# Substitutions in a minibinder against a Rhodococcus Htaa domain-containing protein

The starting design was a 64-residue, three-helix minibinder modelled against an Htaa domain-containing protein from Rhodococcus.

Target sequence: MTAEPTQLLGLLWGVKHSFRVYVARSPGSRIAVGHGAGVSASDEFFFAPAAEQGNAVPFAQGKGTLRFTGSVYFVAHQGFLSVPIVDPWVEFDGADAVLSIAGTGSHDARVRIARLRPGPAVWDAGAWYWPELPARLHEDGVEVFGGNYPVGAPLDPVRIRVSGSAQVLAVDENRQ

Starting binder: LDKEKFDSLNDKEQKAAAELFKELIKLHREELKKGLSEDEKGVFRFKIEEFKKMIKGYNEMIAQ

Backbone model:
């Protein structure tokens, strides 16, 4: 009955394990978590669902956007290392999806940070749930990590749990 | 590494940053002696090279 991962609605992401280890072992470093983001018992970052979602789940034709809020900043080396992960969104397009974060300055649009392979969502414990979305570094995300990782480098998988309507599907089935 | 931050510093601050990078290289080399995975060591090695490049660029700039 109880699903793995957690029952909380939101997006759970460790970013990249080796990067977290690097930052944690750097003297004077910190990981600043704010705007409603959290840290799980397994040191993964939690981002709550945004108040204004892009699309309701399940998506028509596998196309839709899920929006999350919160901030995680990795800071080290007196600020010479600064990696902001802010307000992640996931845009689905069929079997593929893209994880983006908020940009800065004249880039008030999204910065695409990872390509995801979501697989189908499942209805579990009152929510729609992707138990694992494998993630690989997007070409636009290389600079976010300061060039440490090449395009396509494996990142930590993403997990998503959001509200949606199983009752809508059940009502539609009554028309059969 | 944030090169834009470095370039925005005044001469005194740039000198201090170059000294910081030298100290960071020493600290990163000490971490590489510990029980890290190869993937984890890769991040430390990459950063050492970045610090070296920043120090080299600074030294060349002040030698002009």
């Amino acid at each position: 009955m109880t699903a793995e991962p957690t029952q909380l609605l939101g997006l759970l992401w460790g970013v990249k394990h080796s990067f977290r280890v690097y930052v944690a072992r750097s003297p004077g470093s910190r990981i600043a978590v704010g705007h409603g983001a959290g840290v799980s018992a397994s040191d993964e970052f939690f981002f709550a669902p945004a108040a204004e979602q892009g699309n309701a789940v399940p998506f028509a034709q596998g196309k839709g956007t899920l929006r999350f809020t919160g901030s995680v900043y990795f800071v080290a080396h007196q600020g010479f290392l600064s990696v902001p992960i802010v307000d992640p969104w996931v845009e689905f397009d069929g079997a593929d999806a893209v994880l983006s974060i908020a940009g800065t300055g004249s880039h008030d649009a999204r910065v695409r940070i990872a390509r995801l392979r979501p697989g189908p969502a499942v209805w579990d414990a009152g929510a729609w749930y992707w138990p694992e979305l494998p993630a690989r570094l997007h070409e636009d995300g290389v600079e976010v990590f300061g060039g440490n990782y090449p395009v396509g480098a494996p990142l930590d998988p993403v997990r998503i749990r959001v509200s949606g309507s199983a009752q809508v599907l059940a009502v539609d089935e009554n028309r059969q | 590494l944030d090169k834009e931050k470095f370039d925005s510093l005044n001469d005194k601050e740039q000198k201090a940053a170059a000294e910081l990078f030298k100290e960071l290289i020493k600290l990163h080399r000490e971490e590489l002696k510990k029980g890290l995975s190869e993937d984890e060591k890769g991040v430390f090695r990459f950063k050492i090279e970045e610090f070296k490049k920043m120090i080299k660029g600074y030294n060349e700039m002040i030698a002009q």

The binder's N-terminal segment and helix 2 gathered around target Phe80. Nearby, the end of helix 2, the following loop and helix 3 lay against the target helix bearing Ser18, Tyr22 and Arg25. Helix 3 also reached the target loop around Asn148.

All structures and binding changes here were computational predictions, not experimental observations. Each mutant was built on the best design so far, the baseline, and compared with it. Target residues are labelled as such; all others are the binder's.

## p.Leu27Ser/p.Lys47Trp

Once p.Leu27Ser/p.Lys47Trp was in the sequence, predicted affinity was higher. On helix 3, Lys47 had touched only target Tyr22, whereas Trp47 also reached target His77, Leu81, Gly146 and Asn148. Ser27 settled against target Pro27, and Leu9 met target Phe80. The broad indole plausibly bridged several target segments, although neither substitution was tested alone. Both were carried forward.

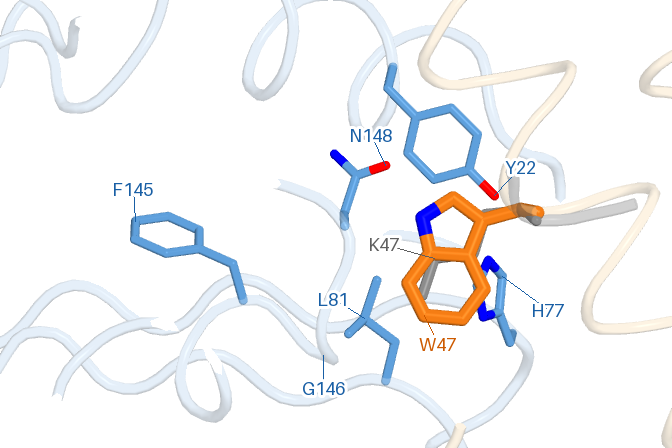
Position 47 in p.Lys47Trp, with the old side chain gray, the new one orange, and target Tyr22, His77, Leu81, Phe145, Gly146 and Asn148 blue. Throughout, dashed lines are the polar contacts of just the one model drawn; only those that persist from model to model count as bonds in the text.

## p.Phe21Trp/p.Glu31Tyr

Mutant p.Phe21Trp/p.Glu31Tyr behaved in the model as a severely compromised binder. On helix 2, Phe21 had rested against target Phe80, which the larger tryptophan only grazed. Tyr31 traded a salt bridge with target Arg25 for a hydrogen bond to its backbone. Either change could have been costly.

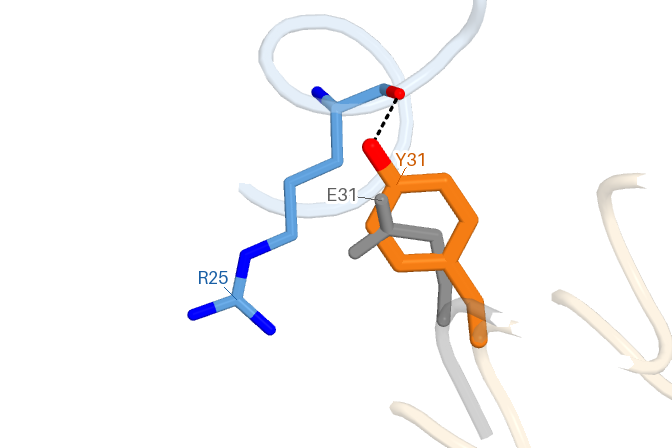
Substitution p.Glu31Tyr beside target Arg25.

## p.Leu24Trp/p.Asp39Gly

Taking on p.Leu24Trp/p.Asp39Gly brought a predicted loss of binding. Leu24 had touched target His77; Trp24 added target Pro27, Gln78 and Phe80, but Leu9 and Leu20 lost their contacts, suggesting crowding. Gly39, like aspartate, scarcely met target Ser18 and may have destabilized helix 3.

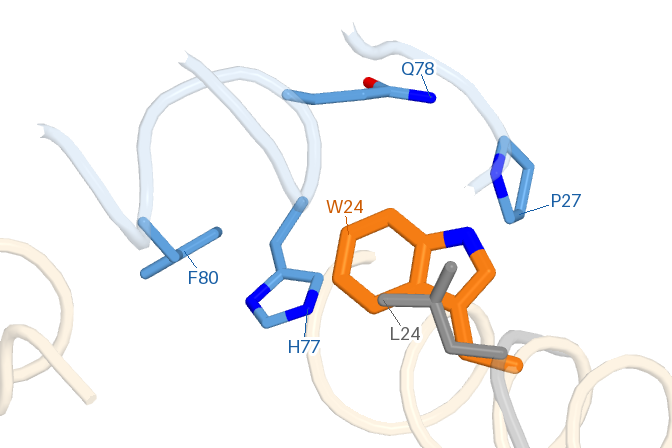
Substitution p.Leu24Trp among target Pro27, His77, Gln78 and Phe80.

## p.Phe44Thr/p.Trp47Gln

The p.Phe44Thr/p.Trp47Gln mutant was predicted to bind far less strongly. It could not be placed reliably, so its contacts were unknown. Both lost rings had leaned on target Tyr22, and smaller polar side chains presumably could not cover the same surface.

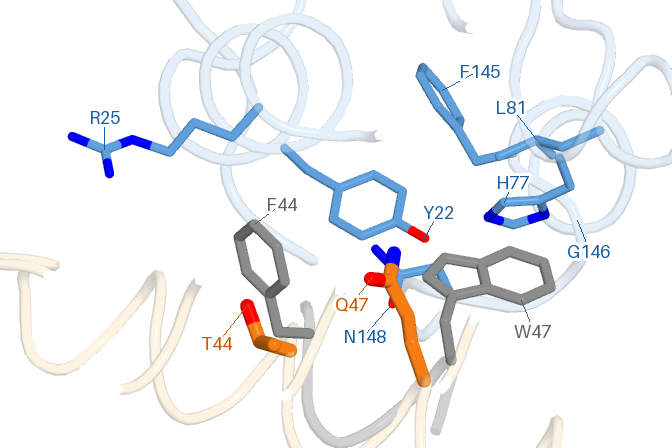
Substitutions p.Phe44Thr/p.Trp47Gln laid onto the baseline pose, with target Tyr22, Arg25, His77, Leu81, Phe145, Gly146 and Asn148.

## p.Phe21Leu/p.Phe46Gln

After p.Phe21Leu/p.Phe46Gln, the binder was expected to bind much more loosely. No trustworthy arrangement of the complex emerged. Phe21 had met target Phe80, and Phe46 had covered target Gly147 and Asn148, so two separate patches may have weakened together.

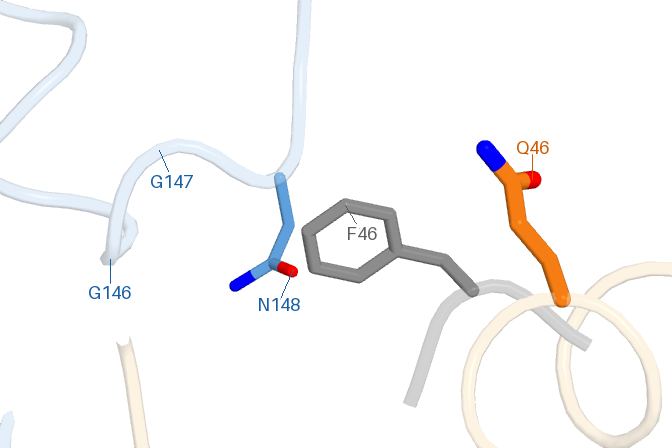
Substitution p.Phe46Gln near target Gly146, Gly147 and Asn148.

## p.Phe21Ile/p.Asp39Ser

Mutant p.Phe21Ile/p.Asp39Ser was computationally classed as strongly affinity-reducing. Ile21 made no lasting contact, and Asp2 and Phe6 also stopped packing against target Phe80, although Leu1 gained a backbone hydrogen bond there. Position 39 stayed marginal to target Ser18, making the disturbed hydrophobic cluster the likelier cause.

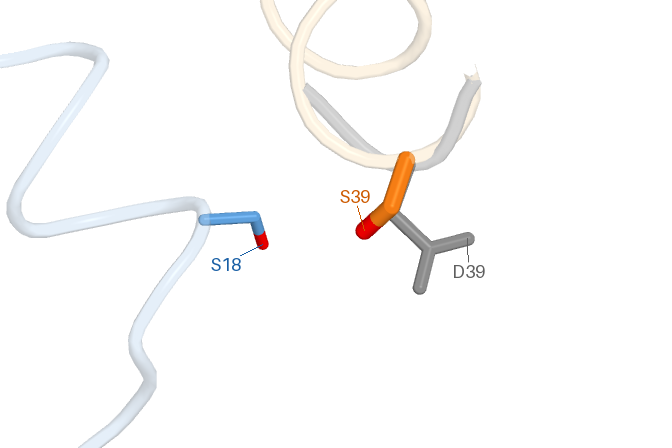
Substitution p.Asp39Ser beside target Ser18.

## p.Phe21Asn/p.Glu40Tyr

With p.Phe21Asn/p.Glu40Tyr in place, predicted affinity was far lower. Positions 21, 9 and 17 all let go of target Phe80, and new contacts from Trp47 and Met54 apparently did not compensate. Tyr40 kept glutamate's packing against target Ser18 and Val21 and hydrogen-bonded to target His17. A small polar residue probably suited position 21 poorly.

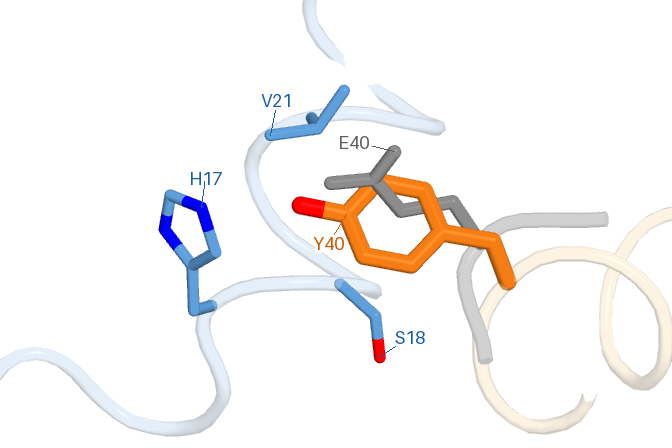
Substitution p.Glu40Tyr with target His17, Ser18 and Val21.

## p.Asp39Glu/p.Met61Lys

Mutant p.Asp39Glu/p.Met61Lys behaved in the model as an improved binder. Asp39 had only brushed target Ser18. One methylene longer, Glu39 packed against it, hydrogen-bonded to it and formed a salt bridge with target Lys16. Position 61 had no stable contact before or after, so the added reach was the likelier explanation, though unproven. Both substitutions entered the baseline.

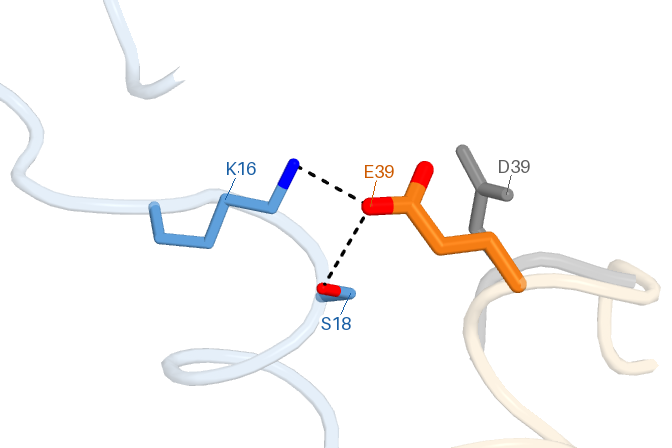
Substitution p.Asp39Glu with target Lys16 and Ser18.

## p.Ser8Lys/p.Glu31Gln

Introducing p.Ser8Lys/p.Glu31Gln brought essentially no change in predicted binding. Position 8, on helix 1, remained off the interface. Gln31 still lay against target Arg25, and its hydrogen bond seemed an adequate replacement for the salt bridge. The baseline stayed as it was.

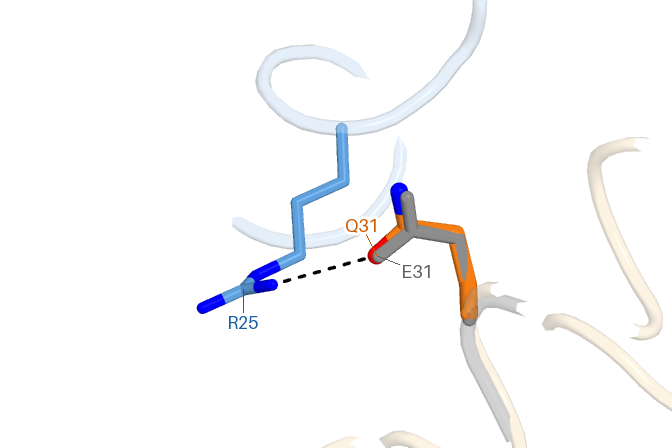
Substitution p.Glu31Gln beside target Arg25.

## p.Asn10Ser/p.Glu31Gln

The p.Asn10Ser/p.Glu31Gln mutant was predicted to bind about as strongly as the baseline and was not kept. Neither residue at loop position 10 engaged the target, while Lys5 gained a hydrogen bond to the backbone of target Gly79. Gln31 again hydrogen-bonded to target Arg25, suggesting that a negative charge was optional here.

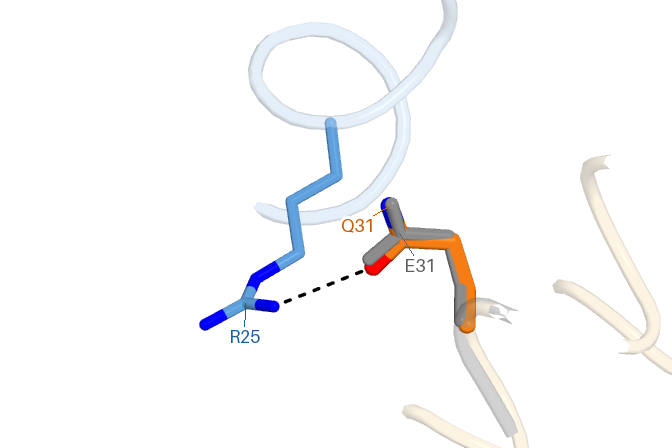
Target Arg25 and substitution p.Glu31Gln.

## p.Ala17Asp/p.Leu36Lys

After p.Ala17Asp/p.Leu36Lys, modelled binding was much looser. Asp17 put a charge where alanine had met target Phe80, and Leu9 and Leu20 withdrew from that ring. Lys36 lost leucine's contact with target Arg25. Burying a carboxylate and bringing lysine near arginine were both plausible penalties.

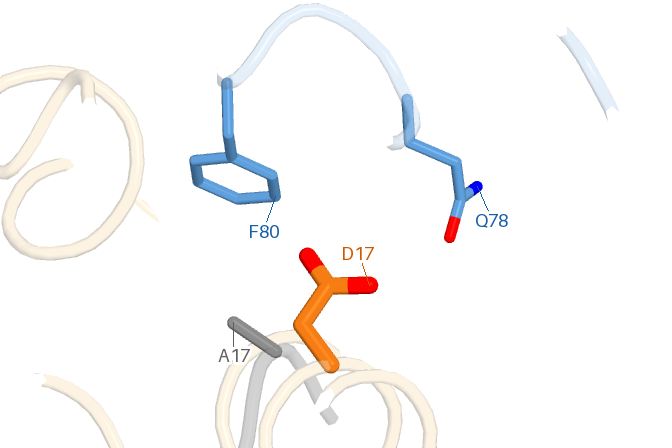
Substitution p.Ala17Asp near target Gln78 and Phe80.

## p.Asp2Glu/p.Leu24Asn

Mutant p.Asp2Glu/p.Leu24Asn was computationally classed as affinity-neutral and was not kept. Glu2 still touched target Phe80 but lost the backbone hydrogen bond, and Leu1 and Leu20 left the ring. Asn24 exchanged packing against target His77 for a hydrogen bond to target Gln78, and Lys5 bonded to the backbone of target Gly79. Gains and losses apparently balanced.

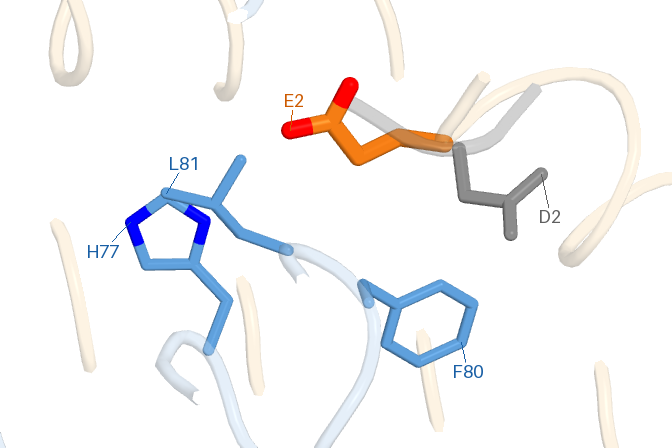
Substitution p.Asp2Glu near target His77, Phe80 and Leu81.

## p.Glu31Leu/p.Leu36Asn

Once p.Glu31Leu/p.Leu36Asn was present, predicted affinity was far lower. Glu31 and Leu36 had held target Arg25 by charge and packing, while their replacements hardly reached it. Glu39 also lost target Ser18. Swapping the polar and nonpolar positions probably mismatched the arginine's charged tip and aliphatic stem.

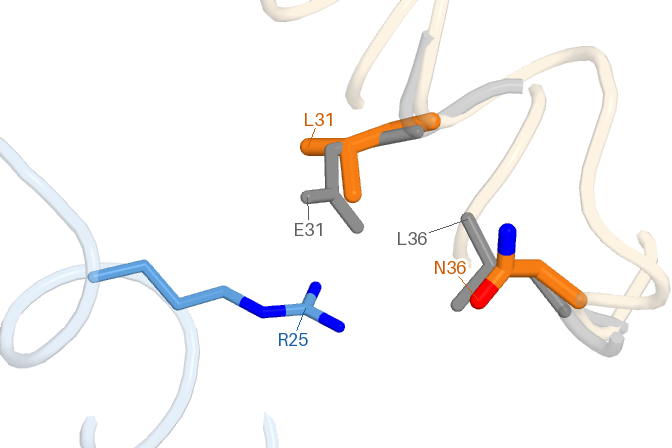
Substitutions p.Glu31Leu/p.Leu36Asn around target Arg25, with the baseline laid onto the new pose.

## p.Glu40Tyr/p.Val43Glu

Mutant p.Glu40Tyr/p.Val43Glu behaved in the model as a compromised binder. Tyr40 retained glutamate's contacts. Glu43 kept valine's contacts with target Tyr22 and Tyr149, adding hydrogen bonds to target Ser18, Asn148, Tyr149 and the Phe19 backbone. These may not have repaid the cost of stripping water from a charge, and Glu31 and Leu36 also lost packing against target Arg25.

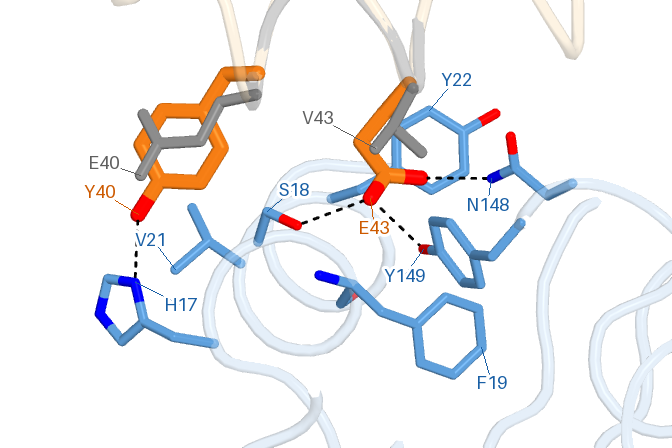
Substitutions p.Glu40Tyr/p.Val43Glu with target His17, Ser18, Phe19, Val21, Tyr22, Asn148 and Tyr149.

## p.Glu39Arg/p.Phe44Leu

Taking on p.Glu39Arg/p.Phe44Leu left predicted binding about the same. Arg39 only skimmed target His17, Leu44 lost phenylalanine's contacts, and the salt bridges to target Lys16 and Arg25 disappeared. Leu1 newly met target Leu81 and hydrogen-bonded to target Gly146 and Asn148, so a shifted pose may have compensated. The baseline was retained.

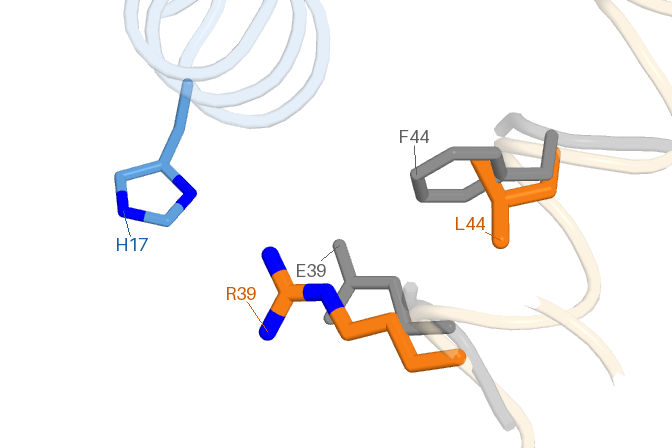
Substitutions p.Glu39Arg/p.Phe44Leu and target His17, with the baseline laid onto the new pose.

## p.Glu31Gln/p.Phe44Met

The p.Glu31Gln/p.Phe44Met mutant was predicted to bind far less strongly. Met44 kept target Tyr22 but lost target Arg25, from which Gln31 and Leu36 also retreated, although Glu40 gained a salt bridge to it. Since Gln31 had been tolerated earlier, methionine or the combination seemed responsible. Unlike the Leu44 mutant, this one gained no N-terminal contacts.

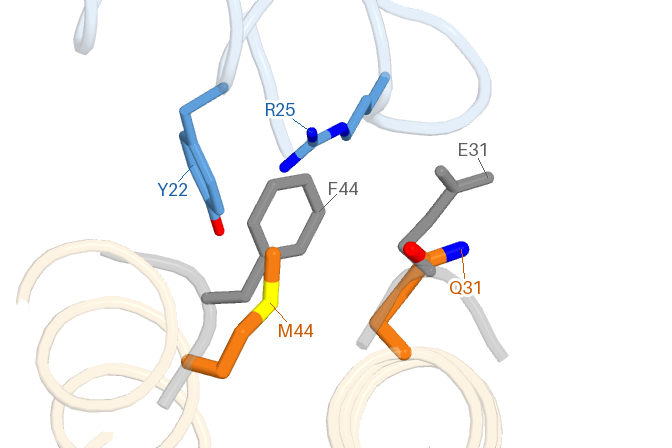
Substitutions p.Glu31Gln/p.Phe44Met with target Tyr22 and Arg25.

## p.Asp2Pro/p.Glu40Arg

After p.Asp2Pro/p.Glu40Arg, the binder was expected to bind much more loosely. Pro2, which lacks an amide hydrogen, lost the backbone bond to target Phe80. Arg40 kept target His17 and Val21 but lost target Ser18, and its charge may have been unwelcome near target Lys16 and Arg25.

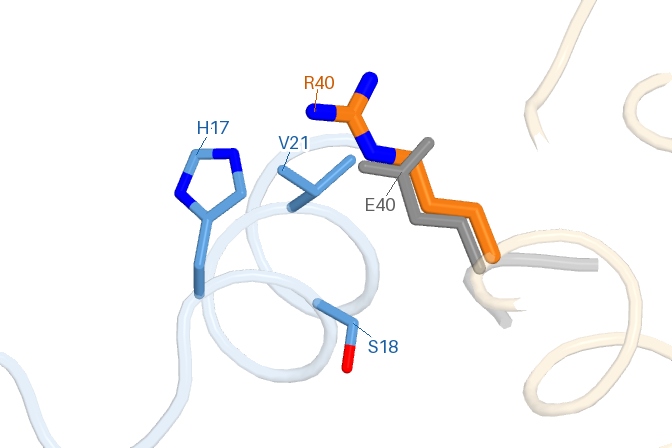
Substitution p.Glu40Arg with target His17, Ser18 and Val21.

## p.Leu1Met/p.Glu40Phe

Mutant p.Leu1Met/p.Glu40Phe was computationally classed as affinity-reducing. Met1 touched target Phe80 as leucine had. Phe40 preserved local packing but could not hydrogen-bond to target His17. That loss, with reduced packing elsewhere against target Arg25 and Tyr149, may explain the decline.

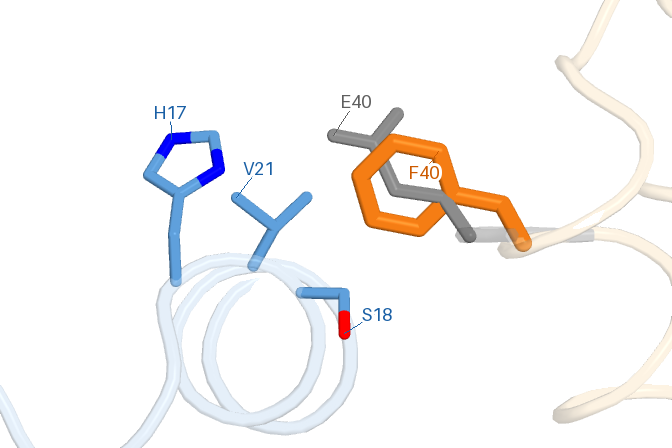
Substitution p.Glu40Phe with target His17, Ser18 and Val21.

## The resulting design and what the target favored

The best design carried p.Leu27Ser/p.Asp39Glu/p.Lys47Trp/p.Met61Lys and was predicted to bind far better than the start, with a confidently modelled interface.

Final binder: LDKEKFDSLNDKEQKAAAELFKELIKSHREELKKGLSEEEKGVFRFWIEEFKKMIKGYNEKIAQ

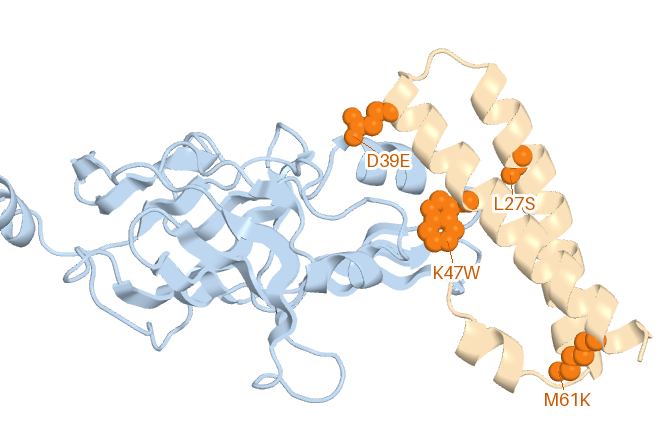
The whole complex, with the target pale blue, the binder pale orange and side chains that differ from the start as orange spheres.

The predictions favored a close-fitting hydrophobic pocket for target Phe80, lined by Phe6, Leu9, Ala17, Leu20 and Phe21. Every mutant replacing Phe21 fared far worse, though each carried a second substitution. On helix 3, they favored a large aromatic at 47 spanning target Tyr22 and the neighboring segments, supported by nonpolar Val43, Phe44 and Phe46.

Along the target's basic patch, they favored glutamate or glutamine at 31 and leucine at 36 for target Arg25, with glutamates at 39 and 40 for target Lys16, His17 and Ser18. Glu39 and Phe44 were dispensable only in a mutant that found new contacts elsewhere.

The changes to avoid, judging from paired substitutions, were charges at 17, 36 or 43, extra bulk at 24, and arginine or aromatics at 40. Additional contacts did not reliably raise predicted affinity when existing packing was lost.